# Reshaping a Nanobody Interface on Bacterial Elastase-1

## The target surface and the starting nanobody

The nanobody covers a largely helical face of bacterial elastase-1, whose sequence here may be a single domain. The surface is rich in charge: acidic and basic side chains stand close together on the helices, and short loops rich in small residues run between them. A binder must therefore satisfy many polar groups while fitting closely against the loops. No binding measurement informs this account; structures and effects alike are computed.

Target sequence: MSNTCTSNIHNEPKIKNKLIQAVRGQLEQRAAWLYLLCDEAGKRGLAWEDFGSEAIRRCGLSQGGELVRQGGTSSLKGLRKQLFTKPAQWVFEMKIRKSTEKELAIDFHYCPLVKAWQKAGCSDEEIRKLCDIAMCGDHGIGEAYGGRLKLLKSIAKGDDVCRLYYHKK

Starting nanobody sequence: EVQLVESGGGLVQAGGSLRLSCAASGSISNFKHIGWYRQAPGKQRVVVASISRSGSTYYSNSVKGRFTISRDNAKNTVYLQMNSLKPEDTAVYYCWLMKHATEDYWGQGTQVTVSS

Predicted complex (target, then binder):
């Protein structure tokens, strides 16, 4: 384990509640699986995004479709209600910046997935790549709602937050 | 761009050993995966052994237990120790580095011939 890496990624939680930490633990396990599966694929000659991106996008499409059905709407206020619940807001330390029928802007101040990759000893470049792959799921959710996601800031790229912006025409 | 030069190939009798080396023209510490492929006449090029940035290794079933991959980041060199060689190990061996998703680098290859 190397402590000599010069990392530009800062990702520390402020909320330490035991239930929130337990939920974060499950997300961290999912993130560790993504990394280890990609690493095994890469050792066999498959680039990480060629292996993982479409699978994760399909997962997001399926998840998003179910959220639309459960909420009875494809509006982005519906997306906020179904996916970005109060517990989720605490887990990722979210701040809602805008929430309308056609726009949803959220800052994530902490990411358990990045934390898991930091614990695994991933380089900044590896964390950026894994984040790109994982975001394919969020793109899939946006697609299921008939919208588009833009990632305006990213903890994995050294920003202070992940800034997600969903929009519909 | 990184250039790769393999060495250490040759003719060896079955049961013998060879050590392949691959010298890189630049730093290898940033590559996600580093390894060796081989191509026997008339066959597809297939992965033999690889090592991740983390140090985790992979070996194909045909070489597991007989071959050992290692690297020296200070020397920008990757090695393949090949023991208990068999005639079916006869192939051109290629050094391979993966930096990014679509950015692979290959050596020119070195011939390994294992006589019975």
């Amino acid at each position: 384990m190397s402590n000599t890496c010069t990392s530009n990624i800062h990702n520390e939680p402020k909320i330490k509640n035991k239930l929130i930490q337990a939920v974060r633990g499950q997300l961290e396990q999912r993130a560790a699986w993504l990394y280890l599966l990609c690493d095994e694929a890469g050792k066999r000659g498959l680039a990480w995004e060629d292996f993982g991106s479409e699978a994760i996008r399909r997962c997001g499409l399926s998840q998003g479709g179910e959220l639309v059905r459960q909420g009875g709407t494809s509006s982005l206020k519906g997306l906020r209600k179904q996916l970005f619940t109060k517990p989720a807001q605490w887990v990722f330390e979210m701040k809602i910046r805008k929430s309308t029928e056609k726009e949803l802007a959220i800052d994530f101040h902490y990411c358990p997935l990045v934390k898991a990759w930091q614990k695994a000893g991933c380089s900044d470049e590896e964390i950026r790549k894994l984040c790109d792959i994982a975001m394919c799921g969020d793109h899939g959710i946006g697609e299921a709602y008939g919208g588009r996601l833009k990632l305006l800031k990213s903890i994995a790229k050294g920003d202070d937050v992940c800034r997600l912006y969903y929009h519909k025409k | 761009e990184v250039q790769l030069v393999e060495s250490g190939g040759g003719l060896v009798q079955a049961g013998g050993s060879l050590r392949l080396s691959c010298a890189a023209s630049g730093s290898i510490s940033n590559f996600k995966h580093i390894g060796w492929y081989r191509q026997a006449p008339g066959k597809q090029r297939v992965v033999v052994a690889s090592i991740s940035r983390s140090g985790s290794t992979y070996y194909s079933n045909s070489v597991k237990g007989r071959f050992t991959i290692s690297r020296d980041n200070a020397k920008n060199t990757v090695y393949l120790q090949m023991n208990s060689l068999k005639p079916e190990d006869t192939a051109v061996y290629y050094c391979w580095l993966m930096k990014h998703a679509t950015e692979d680098y290959w050596g020119q290859g070195t011939q390994v011939t294992v006589s019975s």

Residues are numbered sequentially along each chain, not by an antibody scheme.

On the target, the covered helical residues include Tyr35, Asp39, Lys43, Arg44, Trp48, Glu49, Glu125, Glu126 and Lys129; the loops contribute Gly45 to Ala47 and Gly121 to Ser123. In the starting model, the nanobody's CDR1 reaches Asp39, Trp48 and the acidic pair Glu125 and Glu126. CDR2 lies over Lys43 and extends towards Gly121, while CDR3 lies along the stretch from Gly45 to Glu49. The starting nanobody is the first running best.

## Tyr58Val

Tyr58, in CDR2, lays its aromatic ring against target Lys43 and Arg44. The substitution puts a small aliphatic side chain there.

The mutant is expected to reduce affinity greatly, and the running best is unchanged. The model gives no trustworthy placement for Val58, so its new contacts cannot be read. A likely reason is size: valine offers much less surface to cover two long basic side chains.

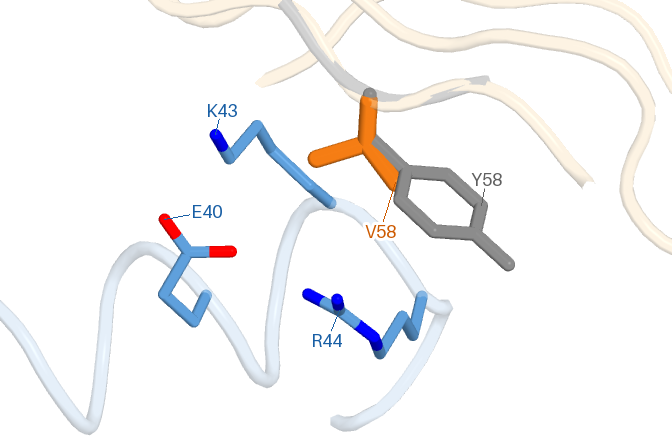
Tyr58Val laid onto the earlier design's pose, near target Glu40, Lys43 and Arg44; the old side chain is gray, the new one orange and the target's residues blue. Dashes in these pictures mark polar contacts in a single prediction; the discussion ignores those that don't recur across predictions.

## Ala101Gly

Ala101, in CDR3, rests its methyl group against target Glu49. Glycine removes that group.

This substitution is predicted to be harmless, with affinity about the same, but it is not carried forward. Gly101 keeps only slight contact with Ala47 and Trp48 of the target. The methyl group probably contributes little, being small and nonpolar beside a charged residue.

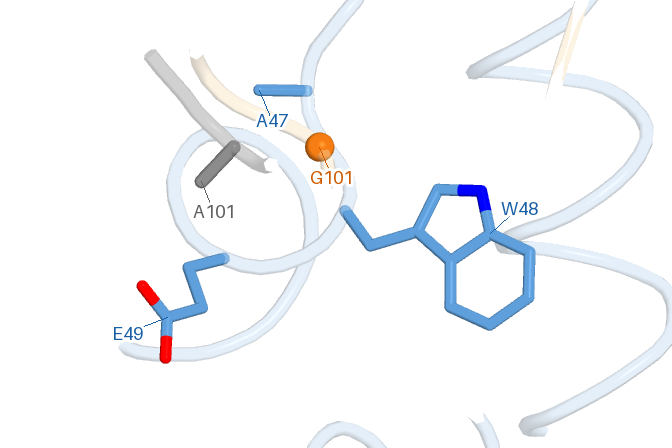
Ala101Gly beside target Ala47, Trp48 and Glu49.

## Ser56Thr

Ser56, in CDR2, hydrogen-bonds to target Lys43. Threonine keeps the hydroxyl and adds a methyl group.

The mutant is expected to hurt badly, so the starting nanobody remains the running best. No reliable pose emerges for Thr56. Since the hydroxyl is still present, the added bulk is the likelier problem.

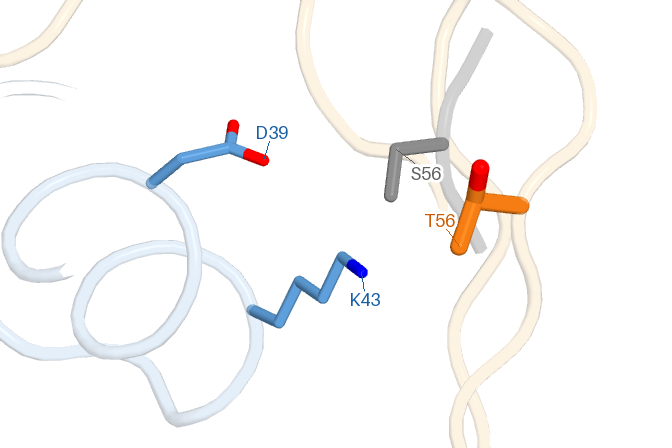
Ser56Thr beside target Asp39 and Lys43.

## Ser50Lys

Ser50, also in CDR2, uses its side chain to hydrogen-bond to the backbone of target Lys43, and it packs against the same residue. Lysine is far longer and positively charged.

The substitution is predicted to be severely harmful and is dropped. Where Lys50 would settle remains unclear in the model. Both its length and its charge, so close to another lysine, could plausibly count against it.

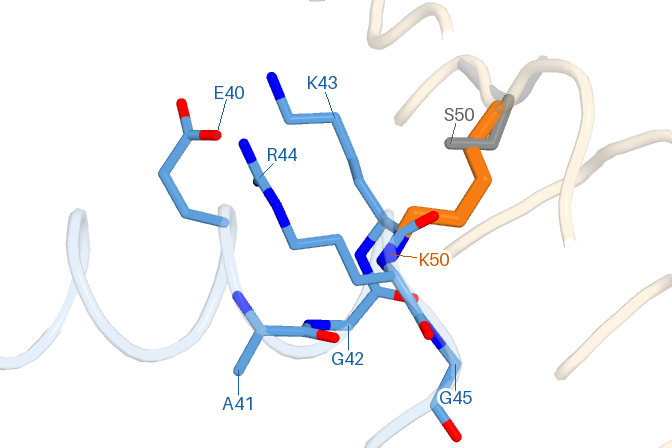
Ser50Lys laid onto the earlier design's pose, near target Glu40, Ala41, Gly42, Lys43, Arg44 and Gly45.

## Ser50Thr

The same serine, with the same two contacts to target Lys43, now gives way to threonine, a much milder change that retains the hydroxyl and adds no charge.

Even so, a large loss of affinity is expected, and the running best stands. The model again fails to settle on a dependable pose. Because threonine brings no charge, added size is the explanation that suits both substitutions tried here.

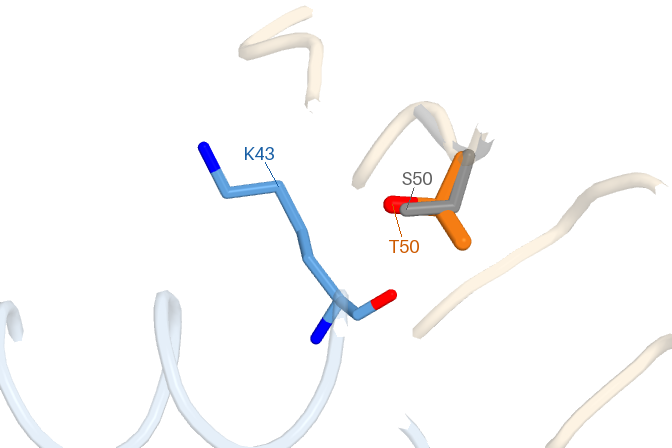
Ser50Thr laid onto the earlier design's pose, near target Lys43.

## Ser56Ile

Ser56 returns, with its hydrogen bond to target Lys43. Isoleucine is larger than threonine and has no hydroxyl.

This mutant, too, is expected to reduce affinity greatly and is set aside. Its contacts cannot be read with confidence. Isoleucine's side chain cannot hydrogen-bond, but threonine's can and fares no better in kind, so bulk is the inference that covers both.

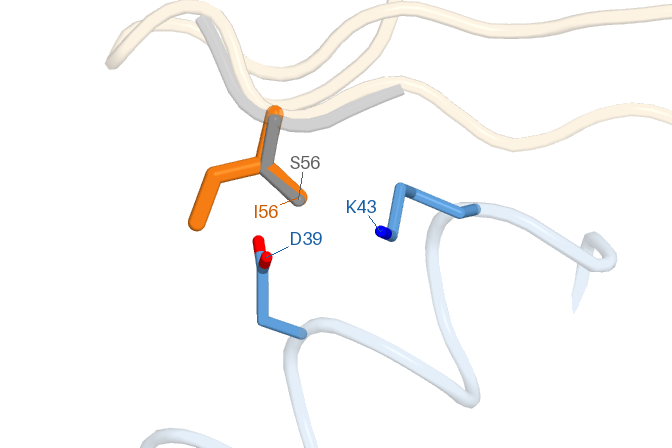
Ser56Ile laid onto the earlier design's pose, near target Asp39 and Lys43.

## Ser52Asn

Ser52, in CDR2, hydrogen-bonds to target Asp39. Asparagine is also polar, but larger.

The substitution is expected to hurt, plainly though not drastically, and is not kept. Asn52 preserves the hydrogen bond and also packs against Asp39. Elsewhere, Met98 gains contact with target Leu46, while Arg53 loses its hydrogen bond to the backbone of Gly121 and Thr57 loses its backbone hydrogen bond to Lys43. The larger side chain may shift CDR2 enough to cost those neighbouring bonds.

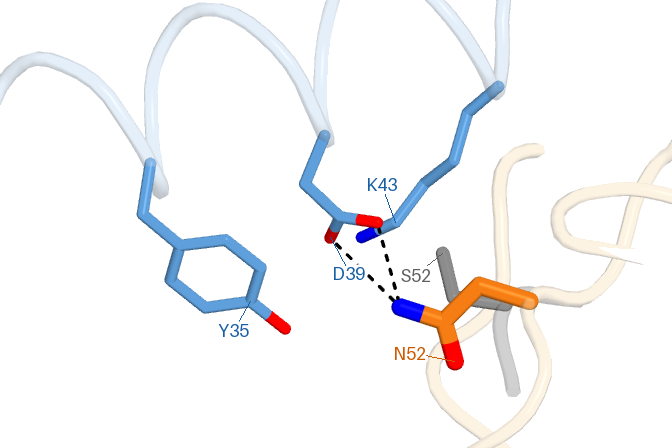
Ser52Asn beside target Tyr35, Asp39 and Lys43.

## Thr57Arg

Thr57, in CDR2, contacts target Lys43 through a backbone hydrogen bond. Arginine replaces its short polar side chain with a long, positively charged one.

The mutant is expected to enhance affinity and becomes the running best, so Arg57 is carried forward. Its backbone bond to Lys43 survives, and Ala101 gains a backbone hydrogen bond to target Glu49. No contact from the arginine side chain itself is seen, so the interface leaves the source of the gain unexplained.

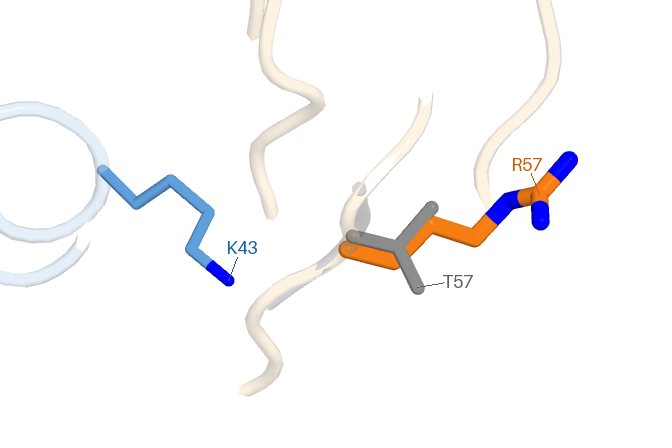
Thr57Arg beside target Lys43.

## Tyr58His

With Arg57 in place, Tyr58 still packs on target Lys43 and Arg44. Histidine retains an aromatic ring, but a smaller one.

A large drop in affinity is expected, and the running best is unchanged. The model does not place His58 convincingly. Aromatic character alone seems insufficient; as with valine, reduced size may be the difficulty.

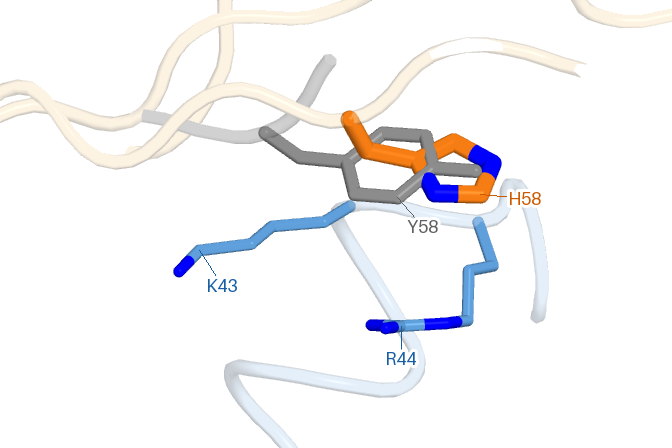
Tyr58His beside target Lys43 and Arg44.

## Asn30Tyr

Asn30, in CDR1, sits at the edge of the interface and only grazes target Glu125. Tyrosine brings a large aromatic side chain to this position.

The substitution is predicted to be very harmful and is rejected. No credible arrangement is available for Tyr30. So slight an original contact does not explain so large a loss; crowding by the bigger side chain is possible, but the model cannot confirm it.

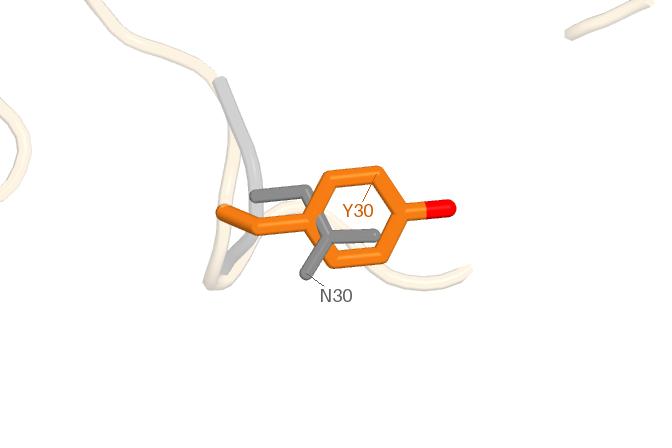
Asn30Tyr laid onto the earlier design's pose, with no target residue close enough to be drawn.

## Trp96Arg

Trp96, in CDR3, packs its broad aromatic side chain on target Gly45. Arginine exchanges that surface for a flexible, charged group.

This mutant is expected to help, and it becomes the running best; Arg96 now joins Arg57. The Arg96 side chain hydrogen-bonds to the backbone of Gly45. Met98 shifts its packing from Gly45 to Leu46, and His100 gives up its packing on Glu125. Exchanging packing on a glycine for a polar bond to its backbone is a plausible source of the gain.

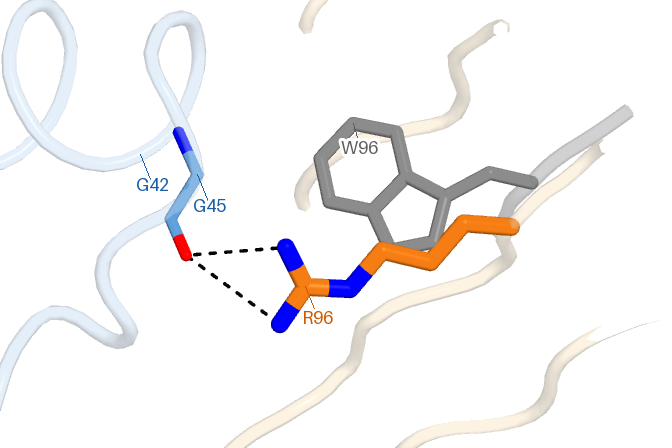
Trp96Arg beside target Gly42 and Gly45.

## Ser52Thr

In the current running best, Ser52 hydrogen-bonds to target Asp39 and packs on Lys43. Threonine adds one methyl group.

The mutant is expected to reduce affinity greatly and is not retained. Thr52 still packs on Lys43 but loses the bond to Asp39. Lys32 leaves Glu125 and Lys129 for a salt bridge with Asp39 and a hydrogen bond to Tyr35; His33 also bonds to Asp39, and Arg53 loses the Gly121 backbone. The extra bulk may displace the serine's compact arrangement, and the new bonds do not appear to compensate.

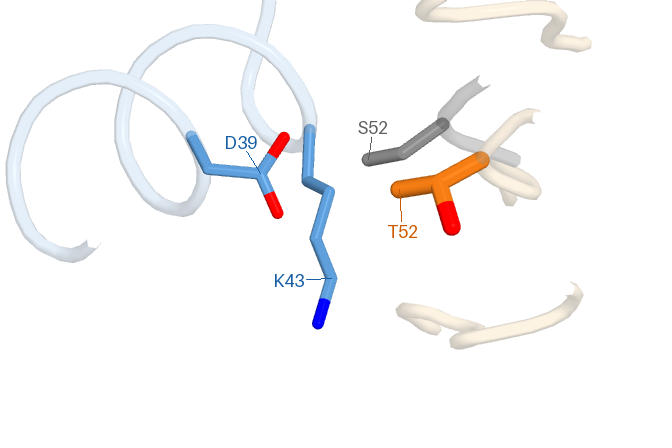
Ser52Thr beside target Asp39 and Lys43.

## Lys32Gly

Lys32, in CDR1, forms a salt bridge with target Glu125 and packs on Trp48, Glu126 and Lys129. Glycine removes the entire side chain.

The substitution is expected to hurt, a clear loss but not among the most severe, and Lys32 stays. Gly32 merely brushes Glu126. Arg53 also loses its packing on Glu126, and Met98 its packing on Leu46. Losing a positive charge beside two glutamates is the likely cause.

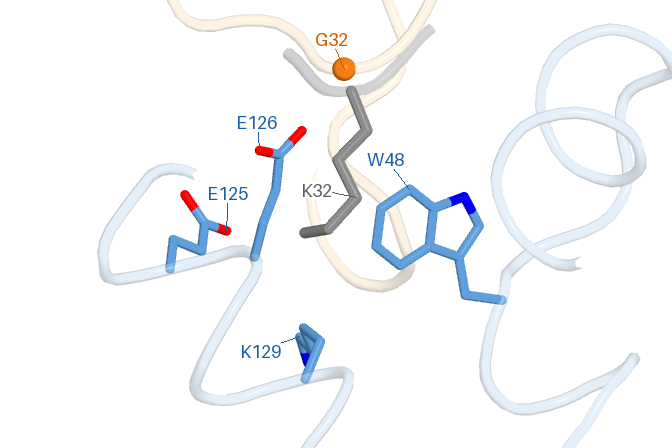
Lys32Gly beside target Trp48, Glu125, Glu126 and Lys129.

## Tyr58Asp

Tyr58 again packs on target Lys43 and Arg44. Aspartate is small and negatively charged, opposite in sign to both neighbours.

The result is predicted to be strongly harmful, leaving the running best as it was. Asp58 has no pose firm enough to interpret. Favourable charge evidently does not rescue the position in the prediction, which again points to the lost size of tyrosine.

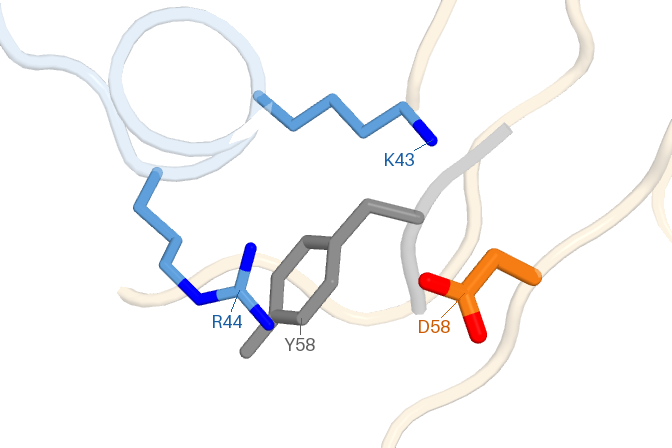
Tyr58Asp beside target Lys43 and Arg44.

## His33Thr

His33, in CDR1, packs on target Asp39, Gly42 and Lys43, and hydrogen-bonds to Trp48 and to the backbone of Lys43. Threonine is polar but smaller, and lacks the ring.

The mutant is expected to reduce affinity greatly, so His33 is retained. The model cannot say with confidence what Thr33 touches. A shorter side chain probably cannot maintain so many contacts at once.

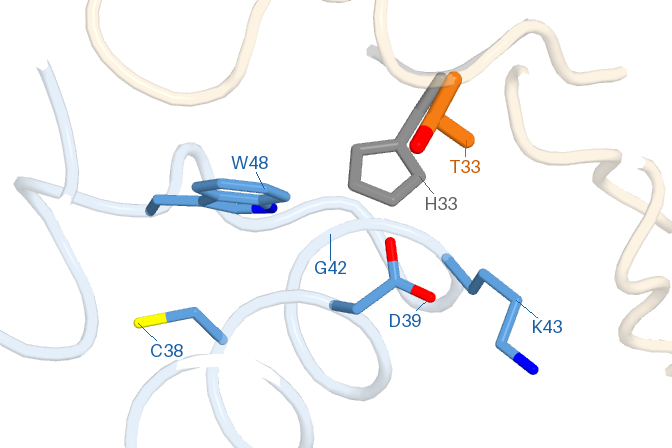
His33Thr laid onto the earlier design's pose, near target Cys38, Asp39, Gly42, Lys43 and Trp48.

## His33Tyr

The same histidine, with the same contacts, is now replaced by tyrosine, which is aromatic, polar and larger.

Affinity is again expected to fall greatly, and the substitution is discarded. Yet Tyr33 packs on the same three residues and hydrogen-bonds to Trp48 and to both the side chain and backbone of Asp39. It loses the bond to the Lys43 backbone, as Ser52 loses its bond to Asp39. Lys32 moves its salt bridge from Glu125 to Glu126 and leaves Lys129, while His100 packs on Glu125. These mixed changes do not clearly explain so large a loss.

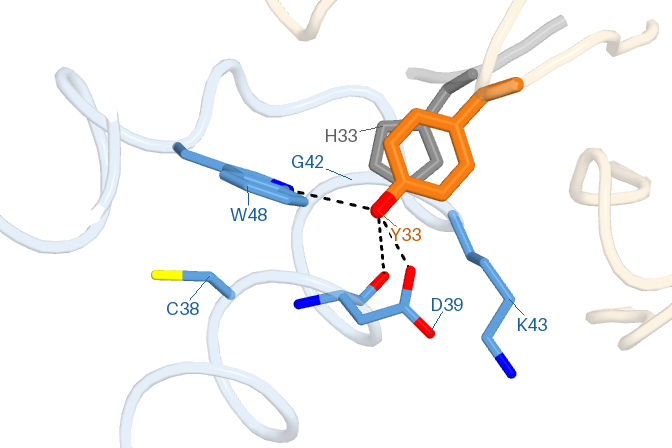
His33Tyr beside target Cys38, Asp39, Gly42, Lys43 and Trp48.

## Ser52Val

Ser52 once more hydrogen-bonds to target Asp39 and packs on Lys43. Valine is close to threonine in size but has no hydroxyl.

The mutant is predicted to be severely harmful and is not adopted. Val52 keeps only the packing on Lys43. Lys32 trades Glu125 and Lys129 for Tyr35, Asp39 and Glu126, and Arg53 again loses the Gly121 backbone. A nonpolar side chain cannot replace the serine's bond to Asp39, which probably contributes to the loss.

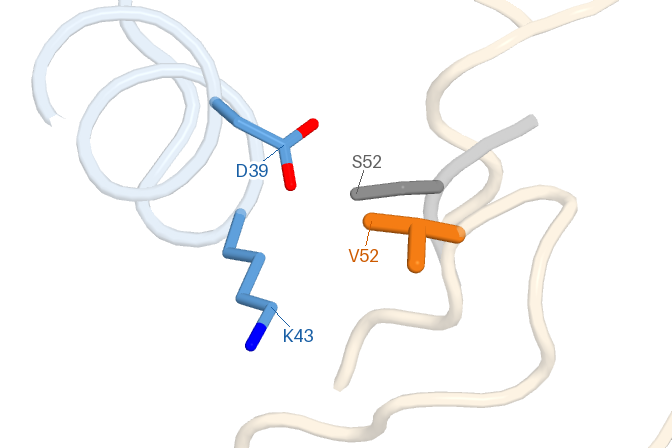
Ser52Val beside target Asp39 and Lys43.

## The final design

The overall best is the starting nanobody carrying Thr57Arg/Trp96Arg. Together the two substitutions are expected to enhance affinity greatly over the start, although the modelled interface earns only moderate confidence.

Final nanobody sequence: EVQLVESGGGLVQAGGSLRLSCAASGSISNFKHIGWYRQAPGKQRVVVASISRSGSRYYSNSVKGRFTISRDNAKNTVYLQMNSLKPEDTAVYYCRLMKHATEDYWGQGTQVTVSS

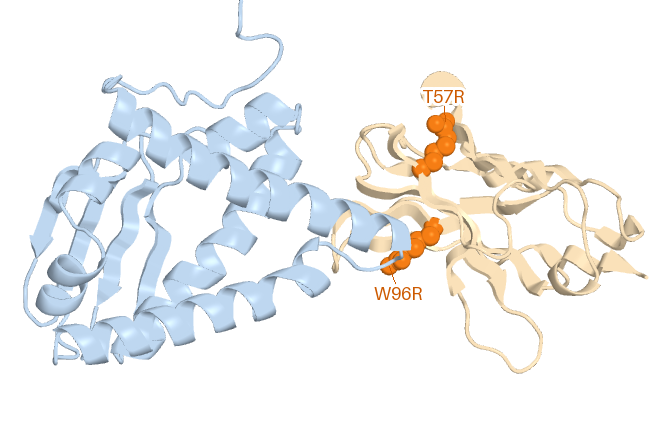
The whole final complex, with the target pale blue, the nanobody pale orange and the side chains that differ from the start shown as orange spheres.

## What this target wants from a binder

The predictions favor a compact, polar CDR2 over target Lys43 and Asp39. Positions 50, 52 and 56 are best kept as serine: every larger replacement tried is expected to hurt, even those that keep a hydroxyl. At position 52, the bond to Asp39 seems useful but not sufficient, since asparagine keeps it and still loses ground.

Position 58 calls for tyrosine's large aromatic surface against Lys43 and Arg44; small, smaller aromatic and acidic replacements all fare badly. Position 33 favors histidine over both a shorter side chain and a larger aromatic one, though the failure of tyrosine remains unexplained. At position 32, a positive charge suits Glu125 and Glu126, but glycine is the only alternative tested.

Arginine is favored at position 96, where it reaches the backbone of Gly45, and at position 57, where the benefit has no visible contact behind it. Position 101 tolerates the loss of a methyl group, whereas a bulky aromatic at position 30 is best avoided. Arg53 and Met98 also touch the target, but neither is varied, so their importance remains open.